Nanobody design against a nuclear transport factor 2 family protein

The target is a nuclear transport factor 2 family protein from Bacteroidales, possibly a single domain of it: MAADYPDKLIIEEVAQSDSAFGLYYLSQEDKRIMMNAMRQVSDTIMKRTHNMERFDPRDNEVMSLIDWQMRMNAEWRSALFSNIPKADFSGWKLHITYRGVTHQGQPFHALRWYFLDKEGWTVIKTMEQPLP

The starting nanobody, numbered sequentially along its chain, is: QVQLQESGGGLVQAGGSLRLSCAASAANFDTYIMGWYRQAPGKERAAAAAALSGGSTFAADSVKGRFTISRDNAKNTVYLQMNSLKPEDTAVYYCAALDLFGFDYRYWGQGTQVTVSS

Computed backbone of the complex, before any changes:
């Protein structure tokens, strides 16, 4: 998504890394950040579609946001709402807020999460959340 | 490409100190995890310390309390302050960088020798 245009990336924030206790355990602060991003996307979708009354499947920006939101919800719903217990220390996590441009020239705004191993040198998983 | 240049290695007596530096040529240095690996004779290269994006640091148990990593994002430089050195710290020390936007790309310097004599 962002890797093809490194000179056009604008890094807004690199959040301080935190300890991870299993891939899907989320602290209260992690939940707040993820839920806030999801809420902003939902608000944007509802504004662009006039509360889904003017839904247009040709609106690629809205359709992409809907697809991202559905994928985020499918993977992370249990972590966000079911109080997954804290596991043993598994490594580190951080998130970066940035702006970029797709291959087709479409600007985007995103929050990217990185989940790292205990030594901090191997990326185990990434996750992209859109931002308006 | 990122190029990494280490300096500051050398011979030191046990109990002494050294400060390693690593200068990096990178456009978005603050999106890199920077750090140091070391390789003792006959051993595999192992992580010694890392400075993660956002300011957190990691140090291997064998060097905690003795080695301190720091970074200066304005100068594209990472430092390893090594205190209370022991003969078992003798190794080639490699600067390393992980580009978070380059996905799994890890860059290595050529290494600097640290020798700790009894």
């Amino acid at each position: 998504m962002a890797a093809d245009y490194p000179d056009k990336l604008i890094i807004e924030e690199v959040a301080q890394s935190d300890s991870a206790f299993g891939l899907y355990y989320l602290s209260q602060e992690d939940k707040r950040i993820m839920m806030n991003a999801m809420r902003q996307v939902s608000d944007t979708i509802m504004k662009r579609t006039h509360n889904m009354e003017r839904f247009d499947p040709r609106d690629n920006e809205v359709m992409s946001l809907i697809d991202w939101q559905m994928r985020m919800n499918a993977e992370w719903r249990s972590a966000l709402f079911s109080n997954i217990p804290k596991a043993d220390f598994s490594g580190w996590k951080l998130h970066i807020t940035y702006r970029g441009v797709t291959h087709q020239g479409q600007p985007f705004h995103a929050l990217r999460w990185y989940f790292l191993d205990k030594e901090g040198w191997t990326v185990i998983k990434t996750m992209e959340q859109p931002l308006p | 490409q990122v190029q990494l240049q280490e300096s500051g290695g050398g011979l030191v007596q046990a109990g002494g100190s050294l400060r390693l530096s690593c200068a990096a040529s990178a456009a978005n240095f603050d999106t890199y995890i920077m750090g140091w690996y070391r390789q003792a004779p006959g051993k595999e290269r192992a992580a010694a310390a890392a400075a993660l994006s956002g300011g957190s640091t990691f140090a291997a148990d064998s060097v905690k309390g003795r080695f301190t990593i720091s970074r200066d994002n304005a100068k594209n430089t990472v430092y390893l302050q090594m205190n209370s050195l022991k003969p078992e710290d003798t190794a080639v020390y490699y600067c390393a960088a992980l580009d978070l936007f380059g996905f799994d790309y890890r860059y290595w310097g050529q290494g600097t020798q640290v020798t700790v004599s009894s």

All structures here are computer models, and the effects on binding are predicted from them rather than measured.

The first mutation is Thr31Val in the nanobody's CDR1, where threonine rests against target Ile11. We'd expect binding on par with the parent's. The similarly shaped valine keeps that contact, suggesting the hydroxyl contributes little, and the parent stays.

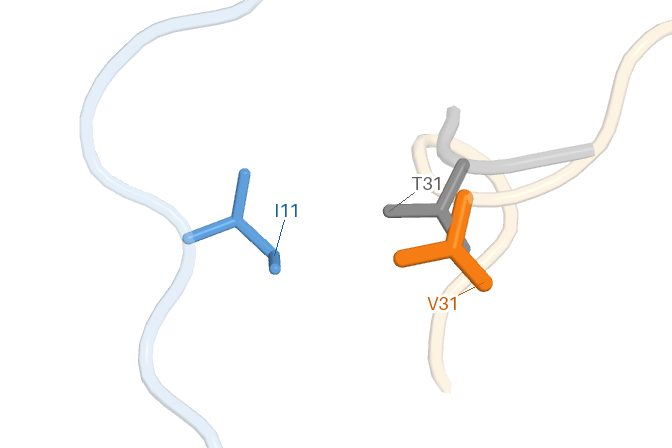
Thr31Val beside target Ile11, with the old side chain gray, the new one orange and target residues blue. Each close-up shows one of several predicted models, with close polar atoms joined by dashes; the discussion ignores those that don't recur across predictions.

Ala96Thr enlarges a CDR3 residue that lies against target Trp121. In the modelled complex, this variant is predicted to bind less favorably than the parent. It has no reliable pose, so contacts cannot tell us why.

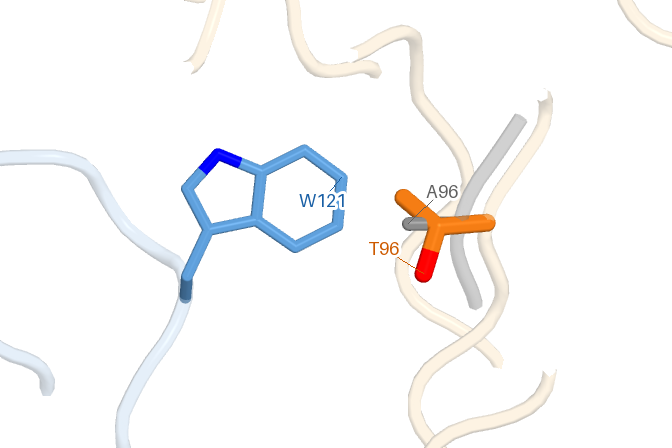
Ala96Thr with target Trp121.

The next variant combines Leu52Phe and Ser56Asp in CDR2 with Leu98Phe and Leu100Glu in CDR3. In the parent, Leu52 touches target Ser17, Trp92 and Leu116, Ser56 hydrogen-bonds to Ser17, and Leu98 meets Trp121. Leu100 lies against target Leu94, Ile96 and Tyr114, with a backbone hydrogen bond to Tyr114. The set is predicted to underperform the parent and yields no dependable pose. Putting glutamate among hydrophobic residues could be costly, but no single mutation can be blamed.

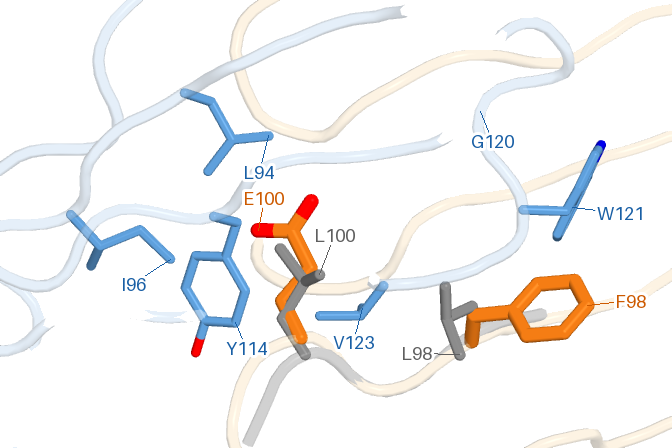
Leu100Glu and Leu98Phe laid onto the parent's pose, with target Leu94, Ile96, Tyr114 and Trp121.

Leu52Tyr changes only the leucine lying among target Ser17, Trp92 and Leu116. This variant is expected to bind less strongly, and its placement is uncertain. Both variants with an aromatic ring here fare poorly, which may mean that space is limited.

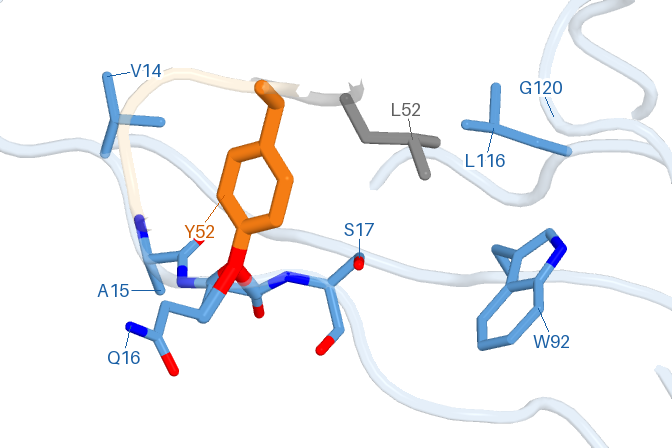
Leu52Tyr with target Ser17, Trp92 and Leu116.

Consider Thr31Val, Ser56Thr, Ala96Thr and Gly102Arg together. The old residues at 31, 56 and 96 contact target Ile11, Ser17 and Trp121 respectively, while Gly102 in CDR3 has no steady partner. The combination greatly improves predicted binding and becomes the parent. Val31 now reaches target Ile96 as well as Ile11, Thr56 keeps a hydrogen bond to Ser17 while leaning on Trp92, and Thr96 only grazes Trp121. Arg102 and the binder's Phe101 both meet target Tyr5, and Phe103 gains Tyr114 and Thr126. Since Thr31Val alone is neutral and Ala96Thr alone unfavorable, the gain plausibly involves the other two mutations or an interplay among the four.

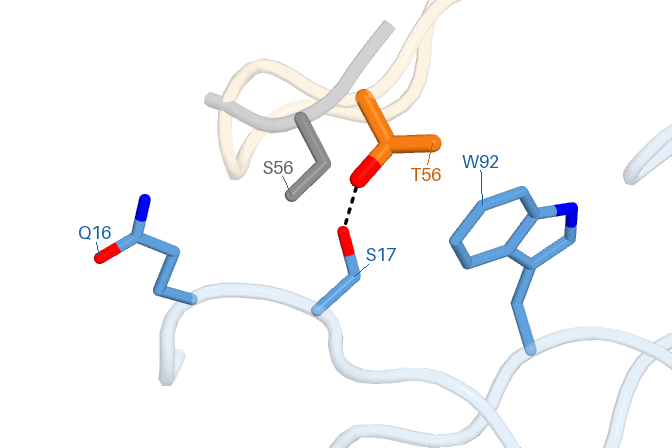
Ser56Thr with target Gln16, Ser17 and Trp92.

Arg106Asp reverses the charge of a CDR3 residue that lies against target Trp121 and hydrogen-bonds to its backbone. Predicted affinity falls far below the parent's, and no convincing pose emerges. Aspartate is probably too short to cover the ring, and it cannot donate a hydrogen bond as arginine does.

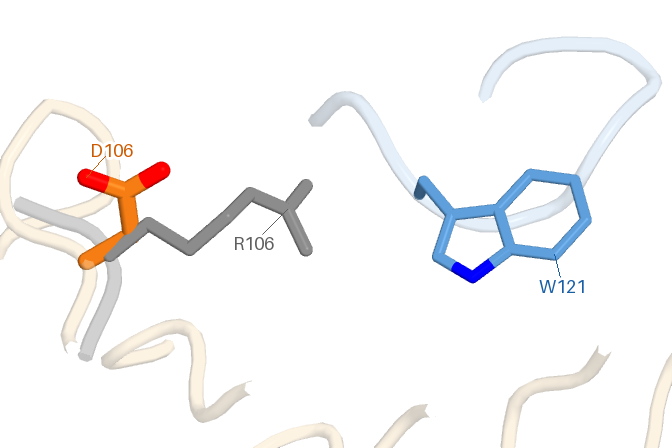
Arg106Asp with target Trp121.

Ser53Ala removes a hydroxyl from a CDR2 residue that just brushes target Val14. For this variant, we'd expect stronger binding than the parent's, and it is carried forward. The backbones of Ala53 and Gly54 now hydrogen-bond to target Ser17, although Arg106 loses its hydrogen bond to Trp121. Alanine may help indirectly, by letting the loop settle against the target.

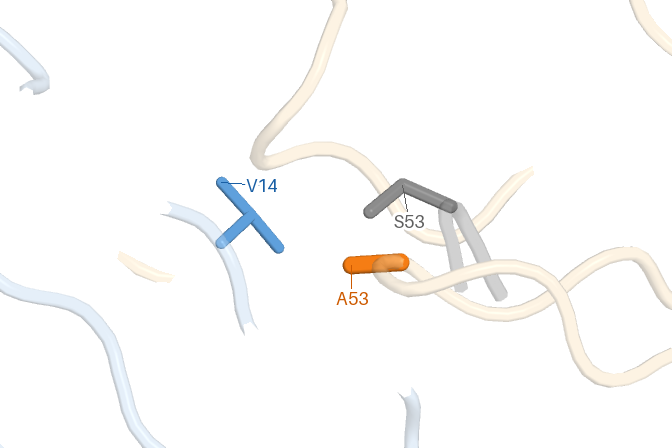
Ser53Ala with target Val14.

Ile33Thr, Ala50Ile, Ala53Gln and Phe103Trp come as a group. Ile33 in CDR1 touches target Leu116 and Trp121, Ala50 in CDR2 touches Trp121, Ala53 makes its backbone bond to Ser17, and Phe103 covers Tyr114, Val123 and Thr126. The variant's modelled binding is far less favorable than the parent's, and it has no trustworthy pose. Crowding from the three larger side chains or lost hydrophobic surface at 33 could be responsible, but their effects cannot be separated.

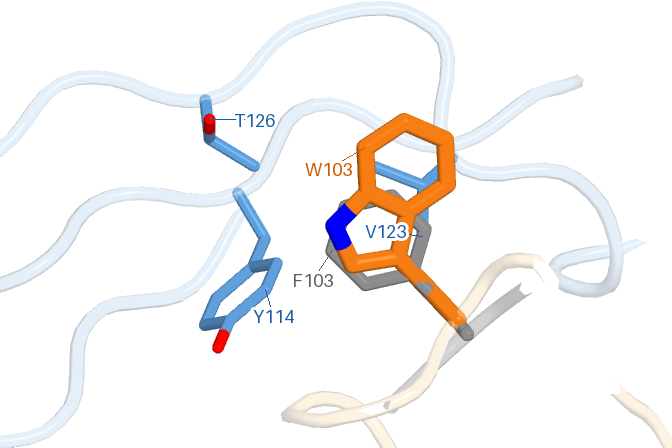
Phe103Trp with target Tyr114, Val123 and Thr126.

Phe103Pro takes away the aromatic ring that rests on target Tyr114, Val123 and Thr126. In the prediction it roughly matches the parent, which is retained. Proline keeps only Val123, so the ring's other contacts seem dispensable, unless a stiffer loop compensates for them.

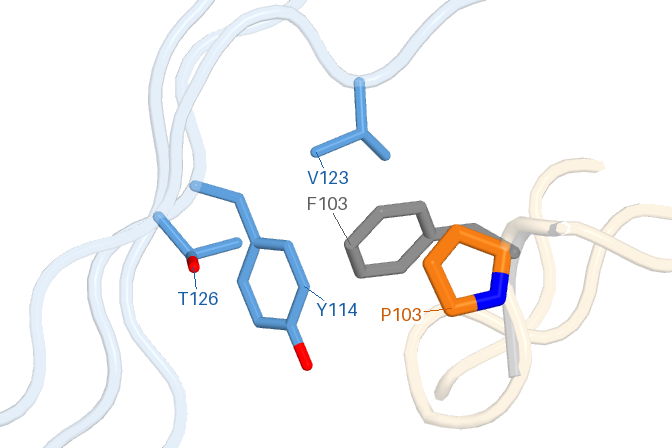
Phe103Pro with target Tyr114, Val123 and Thr126.

Phe101Tyr adds a hydroxyl to the CDR3 ring surrounded by target Tyr5, Leu9, Ile11, Ile96, Tyr98 and Arg112. This variant is predicted to bind much less strongly, and the model cannot place it with confidence. The largely hydrophobic pocket may offer the hydroxyl neither room nor a suitable partner.

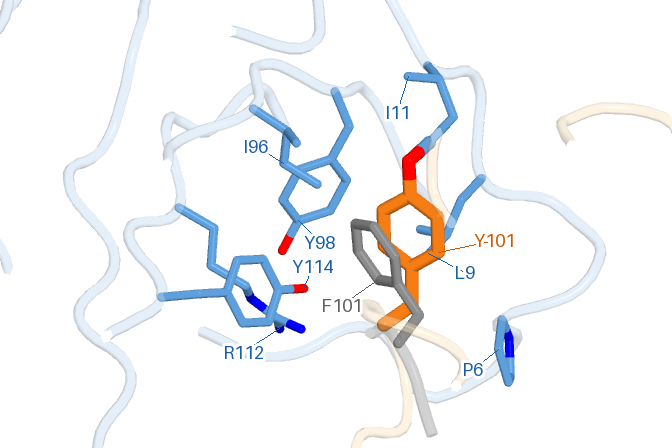
Phe101Tyr with target Leu9, Ile11, Ile96, Tyr98 and Arg112.

Take Ile33Leu, which moves the branch point of a side chain touching target Leu116 and Trp121. It sharply worsens predicted binding. Leucine keeps Leu116 but loses Trp121, as does the binder's Leu98, and the bonds from Ala53 and Gly54 to Ser17 disappear. Framework Ala47 and Arg106 gain interactions with Trp121, apparently too little to compensate. Isoleucine's shape seems to help seat the surrounding interface.

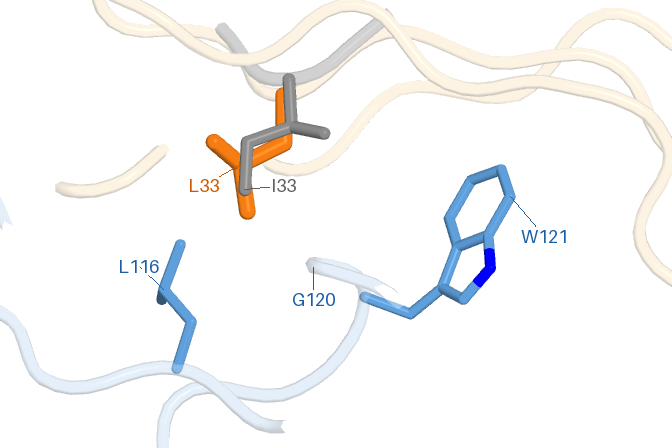
Ile33Leu with target Leu116, Gly120 and Trp121.

Phe58Tyr adds a hydroxyl to a CDR2 ring lying against target Trp92 and Glu119. Predicted affinity is about unchanged, and the parent stays. Tyrosine keeps Glu119 and loses Trp92, a loss perhaps offset by gains elsewhere: Ile33 touches target Gly120, Leu52 touches Leu116, and Arg106 bonds to the Trp121 backbone again.

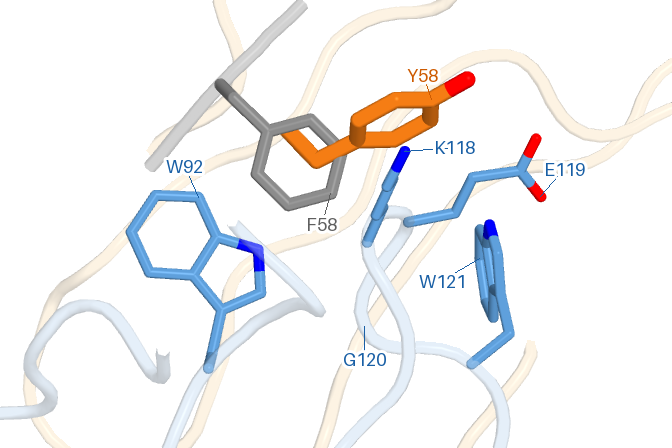
Phe58Tyr with target Trp92, Glu119 and Trp121.

Met34Asn alters a CDR1 residue that scarcely reaches target Trp121. Here we'd expect weaker binding than the parent's. Asparagine finds no steady partner, and the binder loses Gly54's bond to Ser17 and Leu98's contact with Trp121, though Leu52 and Arg106 gain interactions. This methionine usually points into a nanobody's core, so a polar replacement may disturb the support for the loops.

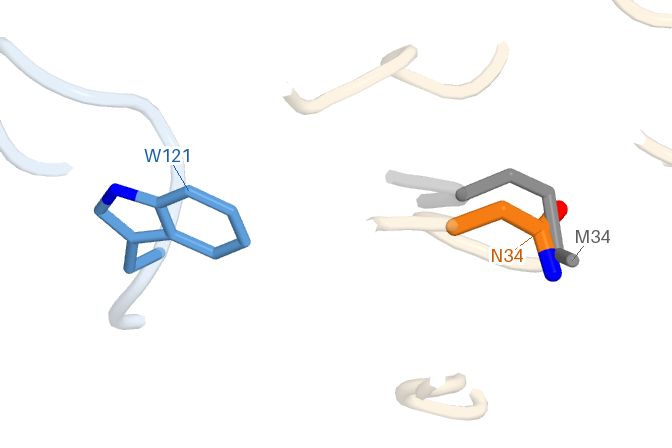
Met34Asn with target Trp121.

Asp99Ile puts a hydrophobic side chain in CDR3 where aspartate makes only glancing contact with target Tyr5. The variant is computed to bind far less favorably than the parent and has no reliable pose. So marginal a contact does not explain the loss, and the aspartate may instead help shape the loop.

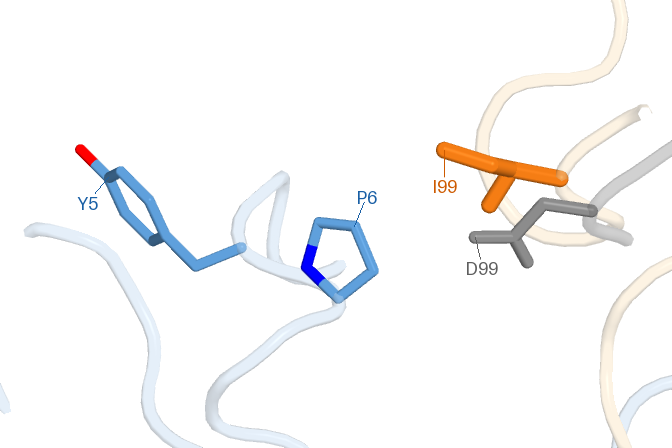
Asp99Ile with target Tyr5 and Pro6.

Leu98Met exchanges the branched CDR3 side chain on target Trp121 for a longer, unbranched one. It is predicted to outperform the parent and replaces it. Methionine still lies on Trp121, while the binder's Ala50 loses its contact there. No new contact accounts for the gain, though a flexible, sulfur-containing chain may fit the indole ring better.

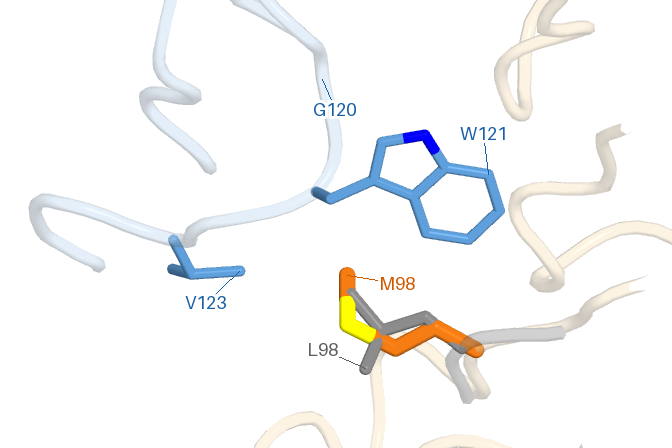
Leu98Met with target Gly120, Trp121 and Val123.

Phe101Pro removes the ring from the pocket formed by target Tyr5, Leu9, Ile11, Ile96, Tyr98 and Arg112. This variant is expected to bind much less strongly. Proline reaches only Leu9, and the binder's Val31 and Leu100 both lose target Ile96. New contacts from Ala50 to Trp121 and Arg102 to Pro6 seem unable to make up for the vacated pocket.

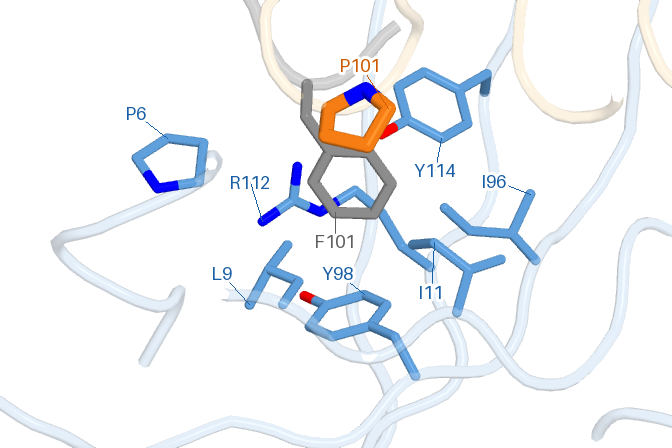
Phe101Pro with target Leu9, Ile11, Ile96, Tyr98 and Arg112.

The best design overall carries Thr31Val, Ser53Ala, Ser56Thr, Ala96Thr, Leu98Met and Gly102Arg. It has a confidently modelled interface and is predicted to bind far better than the starting nanobody: QVQLQESGGGLVQAGGSLRLSCAASAANFDVYIMGWYRQAPGKERAAAAAALAGGTTFAADSVKGRFTISRDNAKNTVYLQMNSLKPEDTAVYYCTAMDLFRFDYRYWGQGTQVTVSS

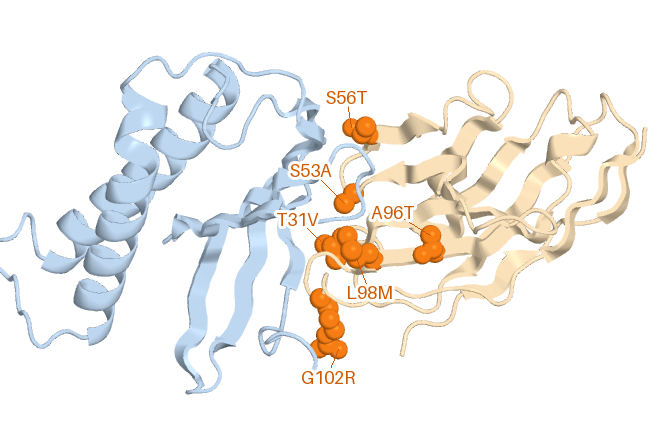
The final complex, with the target pale blue, the binder pale orange and side chains that differ from the start as orange spheres.

Against this target, the predictions favor a closely fitted, mostly hydrophobic interface. Binder position 101 wants phenylalanine in the pocket around target Leu9, Ile11, Ile96 and Tyr98, with Leu100 and Val31 covering the adjoining surface. Target Trp121 is best enclosed by the binder's Ile33, Met98 and long-chained Arg106, alongside Thr96 and framework Tyr37. In CDR2, small residues at 53 and 54 offer backbone hydrogen bonds to target Ser17, Thr56 adds its own, and Leu52 rests on Trp92.

The models tolerate tyrosine at binder position 58 and proline at 103. They disfavor tyrosine or proline at 101, leucine at 33, aspartate at 106, tyrosine at 52, and threonine at 96 when introduced alone. They also favor keeping Met34 and Asp99, which hardly touch the target but may hold the binding loops in shape.